The target was the prevent-host-death protein from a Gemmatimonadota bacterium.

Target sequence: MAIRWASDRMNQLERAALERKRVVVERRGAEFVVVALAVRAGARGDVLVGRLPMTGEAMEFALAELDAVSILD

Starting nanobody, numbered sequentially along its chain: QVQLQESGGGLVQPGGSLRLSCAASGDIDLIYLVGWYRQAPGHQRELVAVKLPRGNTYYTESVKGRFTISRDNARKMVYLQMNSLKPEDTAVYYCNARDRDGSGNPLFNDEYWGQGTQVTVSS

Co-folded model of the target and the binder:
Amino acid sequence: MAIRWASDRMNQLERAALERKRVVVERRGAEFVVVALAVRAGARGDVLVGRLPMTGEAMEFALAELDAVSILD
Amino acid sequence: QVQLQESGGGLVQPGGSLRLSCAASGDIDLIYLVGWYRQAPGHQRELVAVKLPRGNTYYTESVKGRFTISRDNARKMVYLQMNSLKPEDTAVYYCNARDRDGSGNPLFNDEYWGQGTQVTVSS
Repeated sequence: MAIRWASDRMNQLERAALERKRVVVERRGAEFVVVALAVRAGARGDVLVGRLPMTGEAMEFALAELDAVSILD
Repeated sequence: QVQLQESGGGLVQPGGSLRLSCAASGDIDLIYLVGWYRQAPGHQRELVAVKLPRGNTYYTESVKGRFTISRDNARKMVYLQMNSLKPEDTAVYYCNARDRDGSGNPLFNDEYWGQGTQVTVSS
């Protein structure tokens, strides 16, 4: 159901952000494709910062809320 | 486990069309994402298109409007229709699939790759 964020999974996501890879995320039944920008700490746990490829609009995703993450590139 | 086999590559003139096919076998009911990647000599493999679980589709900018990914679940096929081909589209094209095993996290599931099919667009 929810993703378990062990260190190896966190490392993979952080590398994807360093390399500006596109990722698919699912959050509460909605799916998004974003360019990963950063993983950072937030008030309620770690957050993925991403950007919509078409518009450049920034989006943030609490890692605890994600149902799936897939690195595309 | 899933097995993928591509076909439909070949030599075509600029402006031409090809349709790539990817036959899937095995535990295909668990497939989460299907997509096409390509790799030109001396370049990194790049994403071309991916079909998302809810039916949305993502295309890399260089192929948008020219390529169409589709999936036929009854025939266990994934297709890439390539129109208005350009020399820059020359590459080996790979079918890719990722499963969903109930955890919902394909980062930690196996990816499945075909062996590739060569597409050459030459003037």

All structures and changes in binding described here were computed, not measured.

## Round 1

The CDR3 substitutions p.Arg98Leu and p.Phe108Asp together caused a large predicted loss, and the starting design was kept. Binder Arg98 had hydrogen-bonded to the backbone of target Ile71, and binder Phe108 had rested against target Arg9 and Gln12. The variant could not be placed reliably on the target. Leucine cannot donate a side-chain hydrogen bond and aspartate lacks a broad packing surface, so either change may have contributed.

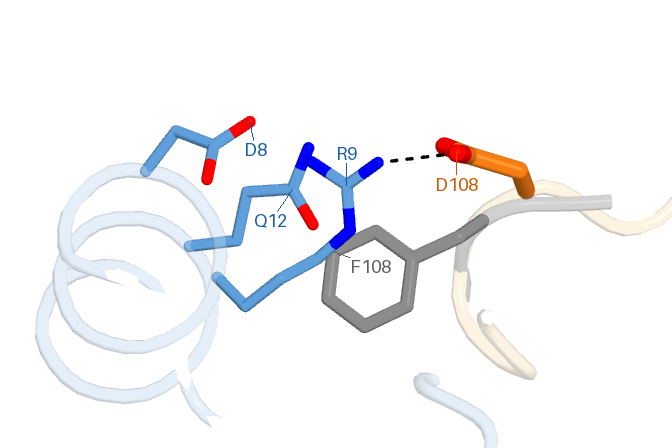
The p.Phe108Asp site with target Asp8, Arg9 and Gln12, showing the old side chain in gray, the new one in orange and target residues in blue. Dashes in these pictures mark polar contacts in a single prediction; some don't hold up in repeat predictions, and the text doesn't count them.

## Round 2

With p.Tyr32Arg in CDR1, predicted binding was improved, and the variant became the best design so far. The tyrosine had contacted and hydrogen-bonded to target Glu26, whereas the arginine formed a salt bridge with it, apparently taking over from binder Arg100. A positive charge here probably suited the acidic side chain better. Binder Leu33 also gained contact with target Val24, and binder Asn109 a hydrogen bond to target Ser70.

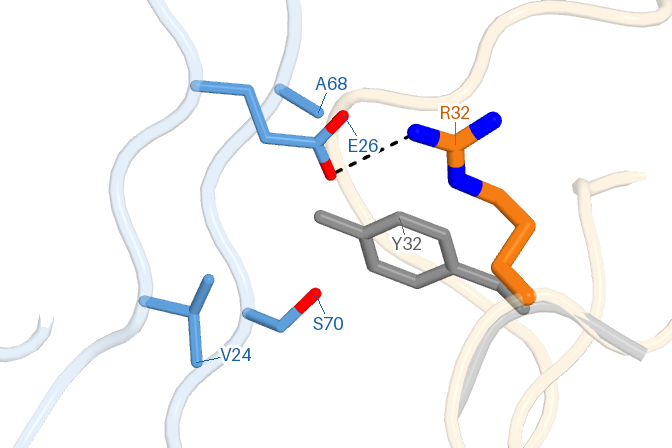
The p.Tyr32Arg site with target Val24, Glu26, Ala68 and Ser70.

## Round 3

Predicted binding was far weaker after p.Arg98Tyr and p.Leu107Phe in CDR3, and neither was retained. Binder Arg98 had hydrogen-bonded to the backbone of target Ile71 and Leu72, while binder Leu107 had nestled against target Trp5, Arg9 and Val69. No dependable binding arrangement emerged. Rigid rings may have fitted these sites poorly, though their effects were not separated.

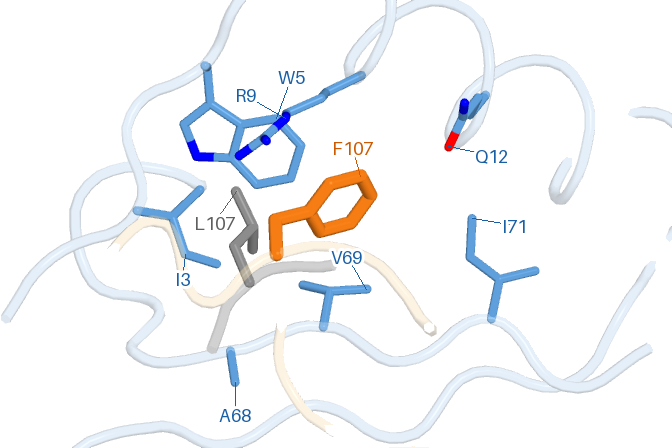
The p.Leu107Phe site with nearby target residues, including Trp5, Arg9, Val69 and Ile71.

## Round 4

The CDR3 substitution p.Asn109Trp reduced predicted binding and was set aside. The asparagine's hydrogen bond to target Ser70 gave way to tryptophan contacts with target Glu26, Ala68 and Ser70. Binder Arg98 gained a hydrogen bond to target Ser70 but lost one to the target Leu72 backbone, and binder Asn56 lost its bond to target Glu31. The added surface apparently did not compensate in this setting.

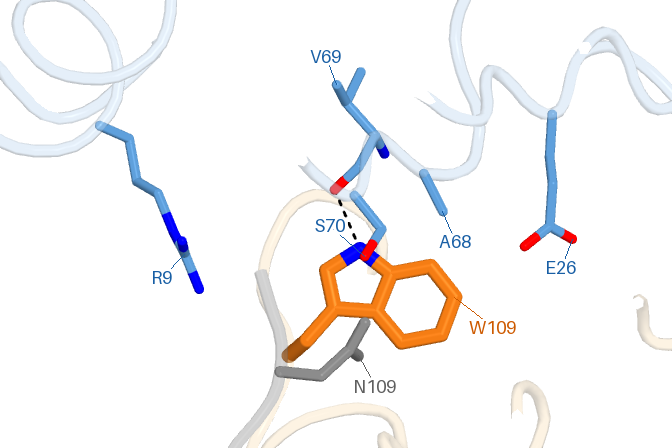
The p.Asn109Trp site with target Arg9, Glu26, Ala68, Val69 and Ser70.

## Round 5

Combining p.Arg32Gly in CDR1 with p.Asn109Gly in CDR3 gave a predicted loss, so the round 2 design stood. Neither glycine kept a stable contact, which removed the original salt bridge to target Glu26 and the hydrogen bond to target Ser70. Binder Arg54 and Arg45 formed salt bridges with target Glu26 and Asp73, respectively, but binder Tyr37 and Val50 left target Leu72. The new charge pairs seemingly could not replace the lost interactions.

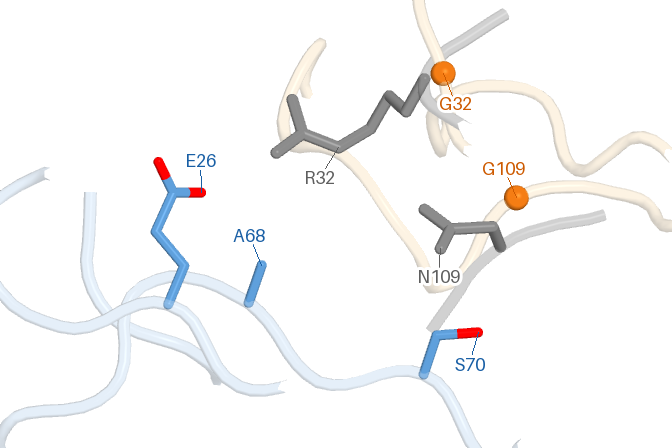
The p.Arg32Gly and p.Asn109Gly sites with target Glu26, Ala68 and Ser70.

## Round 6

The variant carrying p.Asn105Asp in CDR3 was expected to be a weaker binder and was dropped. The asparagine had only grazed target Arg4 and Arg9, whereas the aspartate formed a salt bridge with target Arg9. Meanwhile, binder Val50 lost contact with target Leu72. An exposed charge pair competes with water and may have been worth less than that hydrophobic contact.

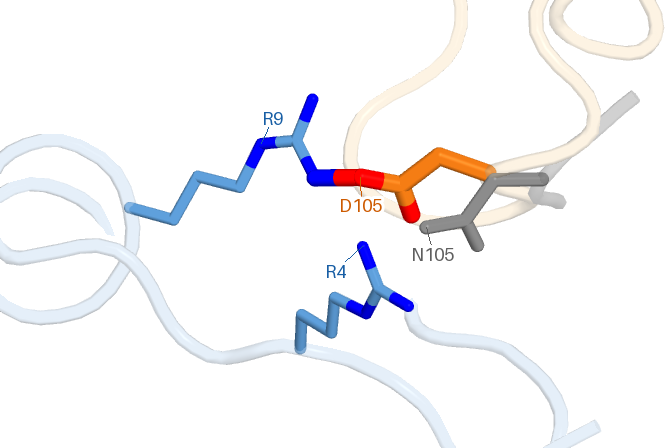
The p.Asn105Asp site with target Arg4 and Arg9.

## Round 7

A large predicted loss followed p.Leu33Met in CDR1 and p.Leu52Tyr in CDR2, and both were discarded. Binder Leu33 had touched target Val24 and Ser70, and binder Leu52 had covered target Val24, Glu31 and Val33. The variant's position on the target was uncertain. Longer or bulkier side chains may have crowded this strand surface.

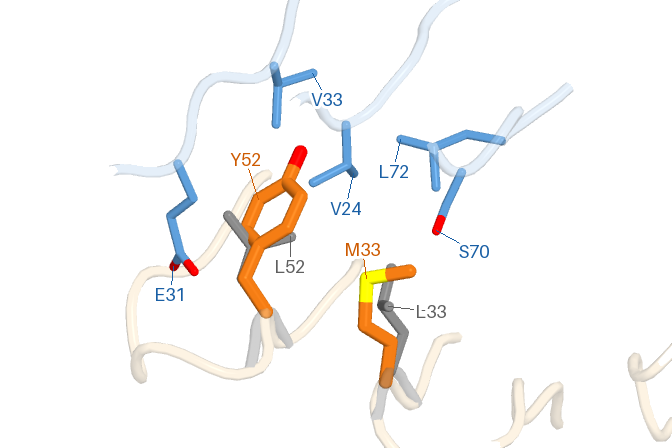
The p.Leu52Tyr and p.Leu33Met sites, with the variant laid onto the earlier design's pose, beside target Val24, Glu31, Val33, Ser70 and Leu72.

## Round 8

Predicted binding was reduced by p.Asp101Ile in CDR3, which was not carried forward. The aspartate had formed a salt bridge with target Arg9, while the isoleucine found no lasting partner. Binder Arg32 and Asp99 replaced binder Asn109 in hydrogen-bonding to target Ser70, and contacts with target Val24 and Glu31 were lost. The charge may have helped hold the loop in position.

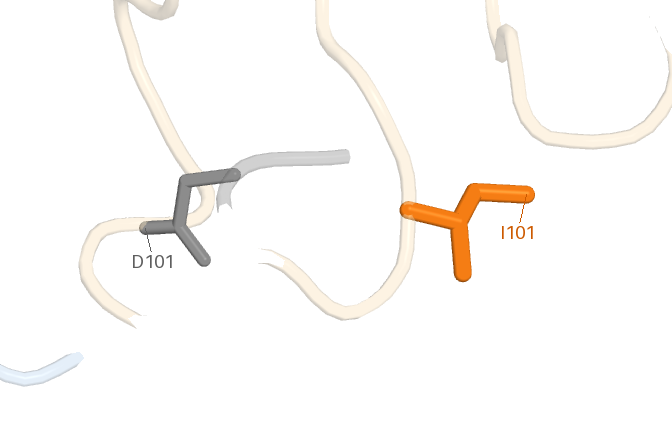
The p.Asp101Ile site, with the old binder laid onto the new pose and no target residue close enough to be drawn.

## Round 9

The CDR2 pair p.Val50Asn and p.Leu52Tyr made predicted binding much weaker and was rejected. Binder Val50 had met target Leu72, and binder Leu52 had lain across target Val24, Glu31 and Val33. The modelled complex was too uncertain to assign new contacts. Asparagine is a poor partner for leucine, and the tyrosine was shared with round 7, which made it suspect without isolating its effect.

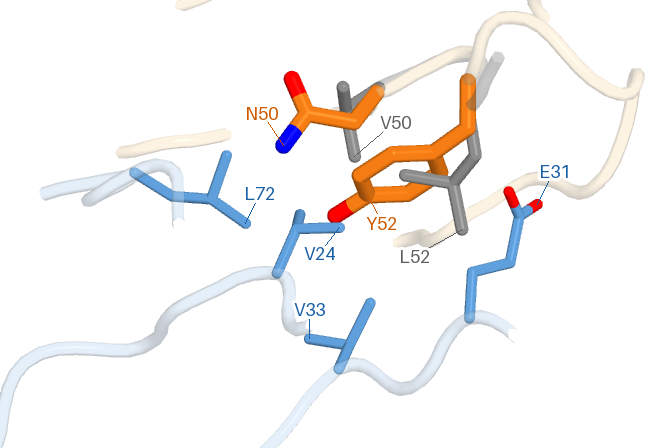
The p.Leu52Tyr and p.Val50Asn sites, with the variant laid onto the earlier design's pose, beside target Val24, Glu31, Val33 and Leu72.

## Round 10

Together, p.Leu33Ile in CDR1 and p.Arg54Leu in CDR2 produced a predicted gain, giving a new best design so far. Binder Ile33 kept the contact with target Val24 but not Ser70. Binder Leu54 gave up the arginine's hydrogen bond to the target Gly29 backbone, lay against target Ala30 and Glu31, and preserved the backbone hydrogen bond to the latter. Binder Asn56 added packing and a backbone hydrogen bond with target Glu31. CDR2 may have settled more closely along the strand, but neither substitution could be credited alone.

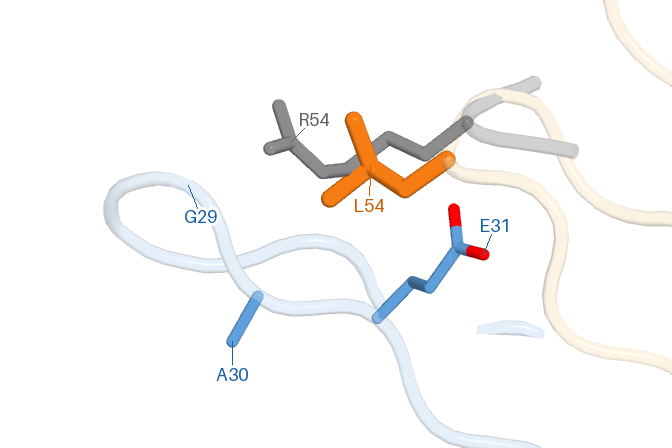
The p.Arg54Leu site with target Gly29, Ala30 and Glu31.

## Round 11

Predicted binding was stronger with p.Phe108Gly and p.Asn109Trp in CDR3, and this variant became the best design so far. Binder Gly108 gave up the phenylalanine's contacts with target Arg9 and Gln12. Binder Trp109, in place of the asparagine's bond to target Ser70, spread over target Ala68, Val69 and Ser70 and hydrogen-bonded to the target Val69 backbone. Binder Arg98 gained a bond to target Ser70, while binder Leu54 left target Ala30.

The same tryptophan had given a predicted loss in round 4. The neighboring glycine may have supplied the room or flexibility to seat it, although the round 10 substitutions were also now present.

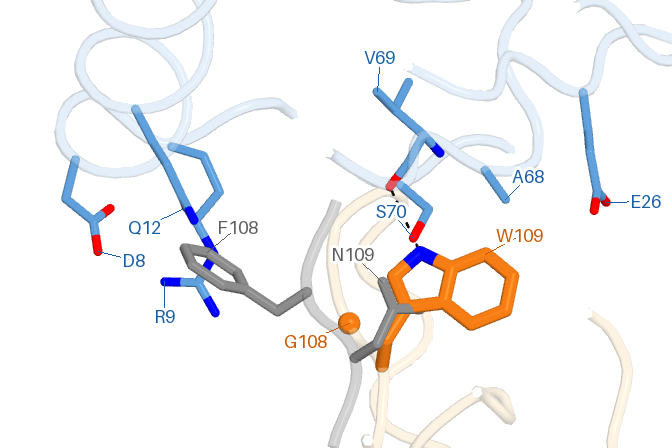
The p.Asn109Trp and p.Phe108Gly sites with nearby target residues, including Arg9, Gln12, Ala68, Val69 and Ser70.

## Round 12

Introducing p.Arg32Phe in CDR1 and p.Tyr58Leu in CDR2 sharply reduced predicted binding, and neither was kept. Binder Arg32 had paired with target Glu26, and binder Tyr58 had hydrogen-bonded to target Arg22 while also contacting target Val33 and Pro53. No credible arrangement of the complex was found, perhaps because neither nonpolar replacement could satisfy its charged neighbor.

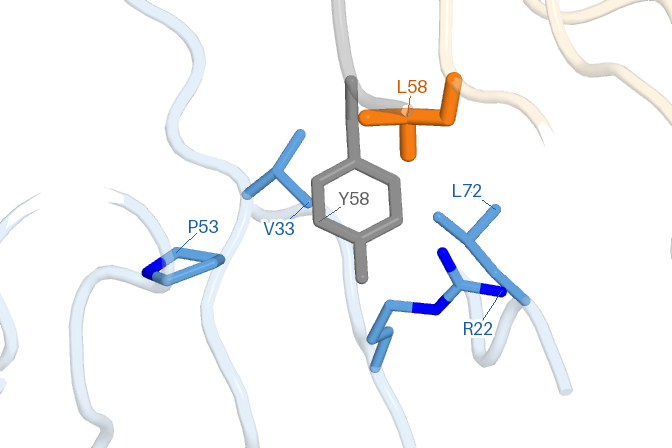
The p.Tyr58Leu site with target Arg22, Val33, Pro53 and Leu72.

## Round 13

With p.Leu54Gly in CDR2 and p.Trp109Phe in CDR3, the design was expected to be a far weaker binder and was abandoned. Binder Gly54 kept the backbone hydrogen bond to target Glu31 but lost the side-chain contact. Binder Phe109, smaller than tryptophan and lacking its ring NH, only brushed target Ser70 and made no bond to target Val69. Binder Leu52 and Asn56 also lost contacts with target Val33 and Glu31, respectively, suggesting that both loops had loosened.

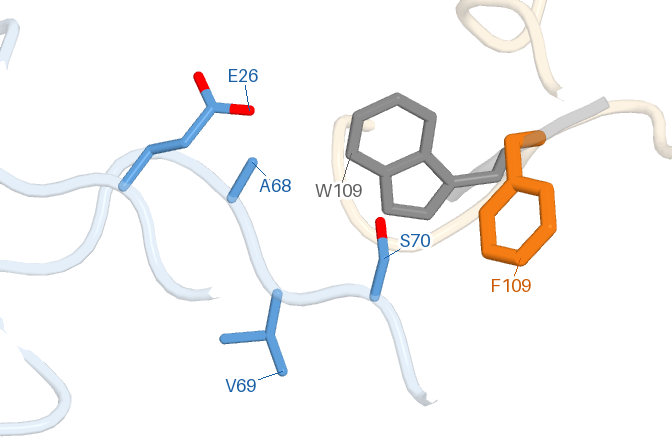
The p.Trp109Phe site with target Glu26, Ala68, Val69 and Ser70.

## Round 14

On its own, p.Tyr58Leu in CDR2 caused a large predicted loss and was not adopted. The leucine still touched target Val33 but lost the contact with target Pro53 and the hydrogen bond to target Arg22. Binder Ile33, Val50 and Leu52 also separated from target Val24, Leu72 and Val33, respectively, despite new contacts elsewhere. The tyrosine may have anchored this wider hydrophobic patch.

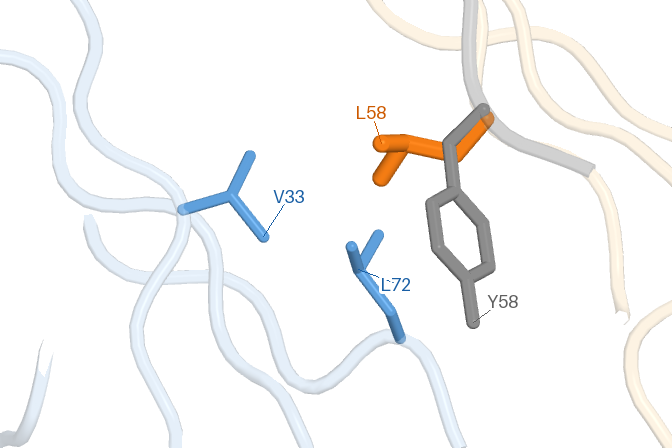
The p.Tyr58Leu site, with the old binder laid onto the new pose, beside target Val33 and Leu72.

## Round 15

Predicted binding was greatly reduced by p.Ser103Pro in CDR3, so the serine stayed. It had made no persistent target contact, and the proline only skimmed target Ile3. Binder Asn105 lost contact with target Arg9, while CDR2 gained contacts with target Ala30 and Glu31. These changes did not explain so large an effect, though proline's rigid backbone may have distorted the loop.

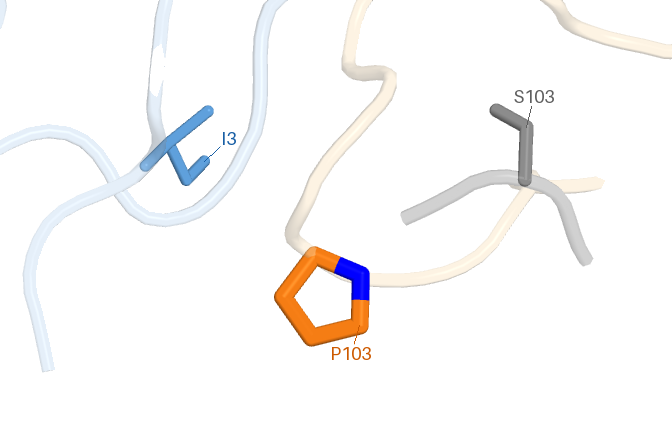
The p.Ser103Pro site, with the old binder laid onto the new pose, beside target Ile3.

## Round 16

The CDR2 substitution p.Tyr58Asn left predicted binding essentially unchanged, and the tyrosine was retained. The asparagine lost the ring's packing against target Arg22 and Pro53 but kept the contact with target Val33 and the hydrogen bond to target Arg22. Binder Asn56 gained a bond to target Glu31. Set beside round 14, this suggested that hydrogen bonding mattered more at binder position 58 than an aromatic ring.

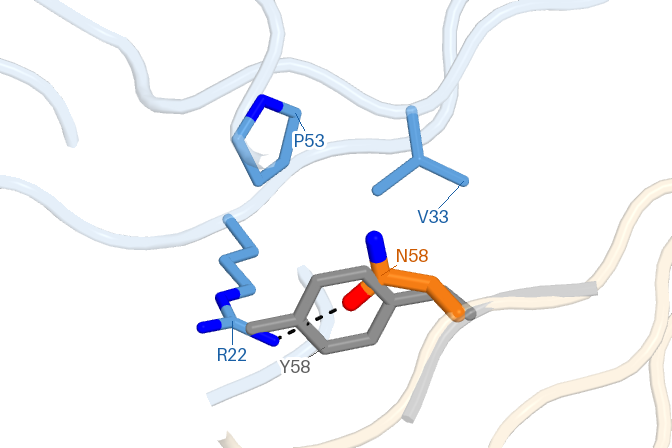
The p.Tyr58Asn site with target Arg22, Val33 and Pro53.

## Round 17

The CDR3 substitutions p.Gly104Ile and p.Leu107Tyr led to much weaker predicted binding and were not kept. Binder position 104 made no stable contact before or after. Binder Leu107 had sat among target Trp5, Arg9, Gln12, Val69 and Ile71, but the tyrosine reached only target Arg9. Binder Pro106 lost its contact with target Trp5 and its backbone hydrogen bond to target Val69, and binder Asn105 left target Arg9. An oversized ring, the loss of glycine's flexibility, or both may have displaced the loop.

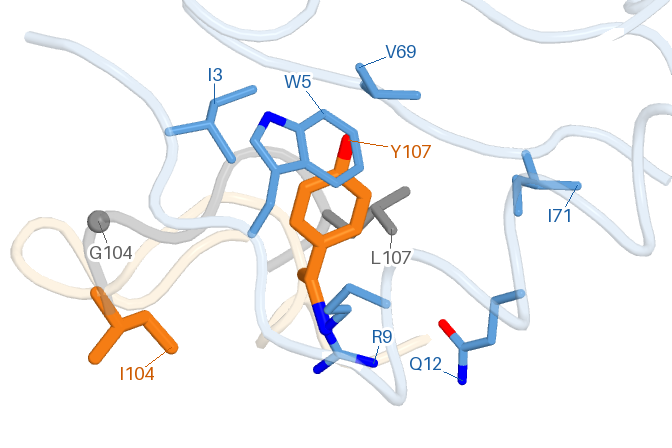
The p.Leu107Tyr and p.Gly104Ile sites with target Ile3, Trp5, Arg9, Gln12, Val69 and Ile71.

## Final design and target preferences

The best design overall came from round 11 and carried p.Tyr32Arg, p.Leu33Ile, p.Arg54Leu, p.Phe108Gly and p.Asn109Trp. It was expected to be a far stronger binder than the starting nanobody, although confidence in its modelled interface was only moderate.

Final sequence: QVQLQESGGGLVQPGGSLRLSCAASGDIDLIRIVGWYRQAPGHQRELVAVKLPLGNTYYTESVKGRFTISRDNARKMVYLQMNSLKPEDTAVYYCNARDRDGSGNPLGWDEYWGQGTQVTVSS

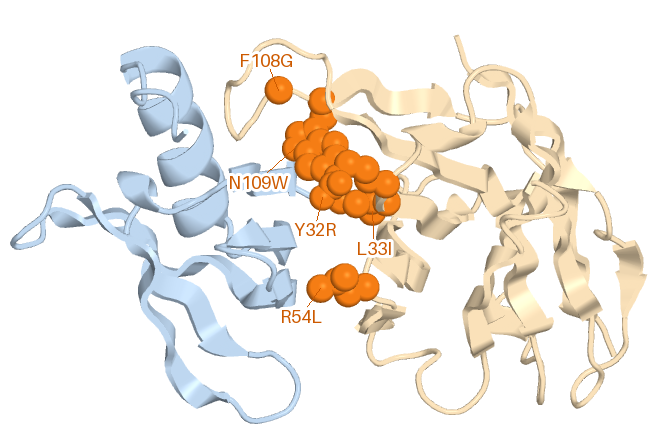
The whole final complex, with the target in pale blue, the binder in pale orange and side chains that differ from the start as orange spheres.

The predictions favored a positive charge at binder position 32, opposite target Glu26, and a hydrogen-bonding side chain at binder position 58, facing target Arg22. They favored aliphatic binder residues over the target's strands: Ile33 and Leu52 near target Val24, Leu54 beside target Glu31, and Val50 joining framework Tyr37 and Leu47 around target Leu72.

In CDR3, the preferred design used binder Arg98, Pro106 and Trp109 to hydrogen-bond along the target backbone from Val69 to Leu72, with the tryptophan beside a glycine. Binder Leu107 filled the site bordered by target Trp5, Val69 and Ile71.

The predictions disfavored leucine at binder position 58, proline at 103 and, in an earlier background, isoleucine at 101 or aspartate at 105. Replacing binder Arg98 or putting aromatic rings at binder positions 52 or 107 also accompanied large predicted losses, but these changes were tested only alongside others.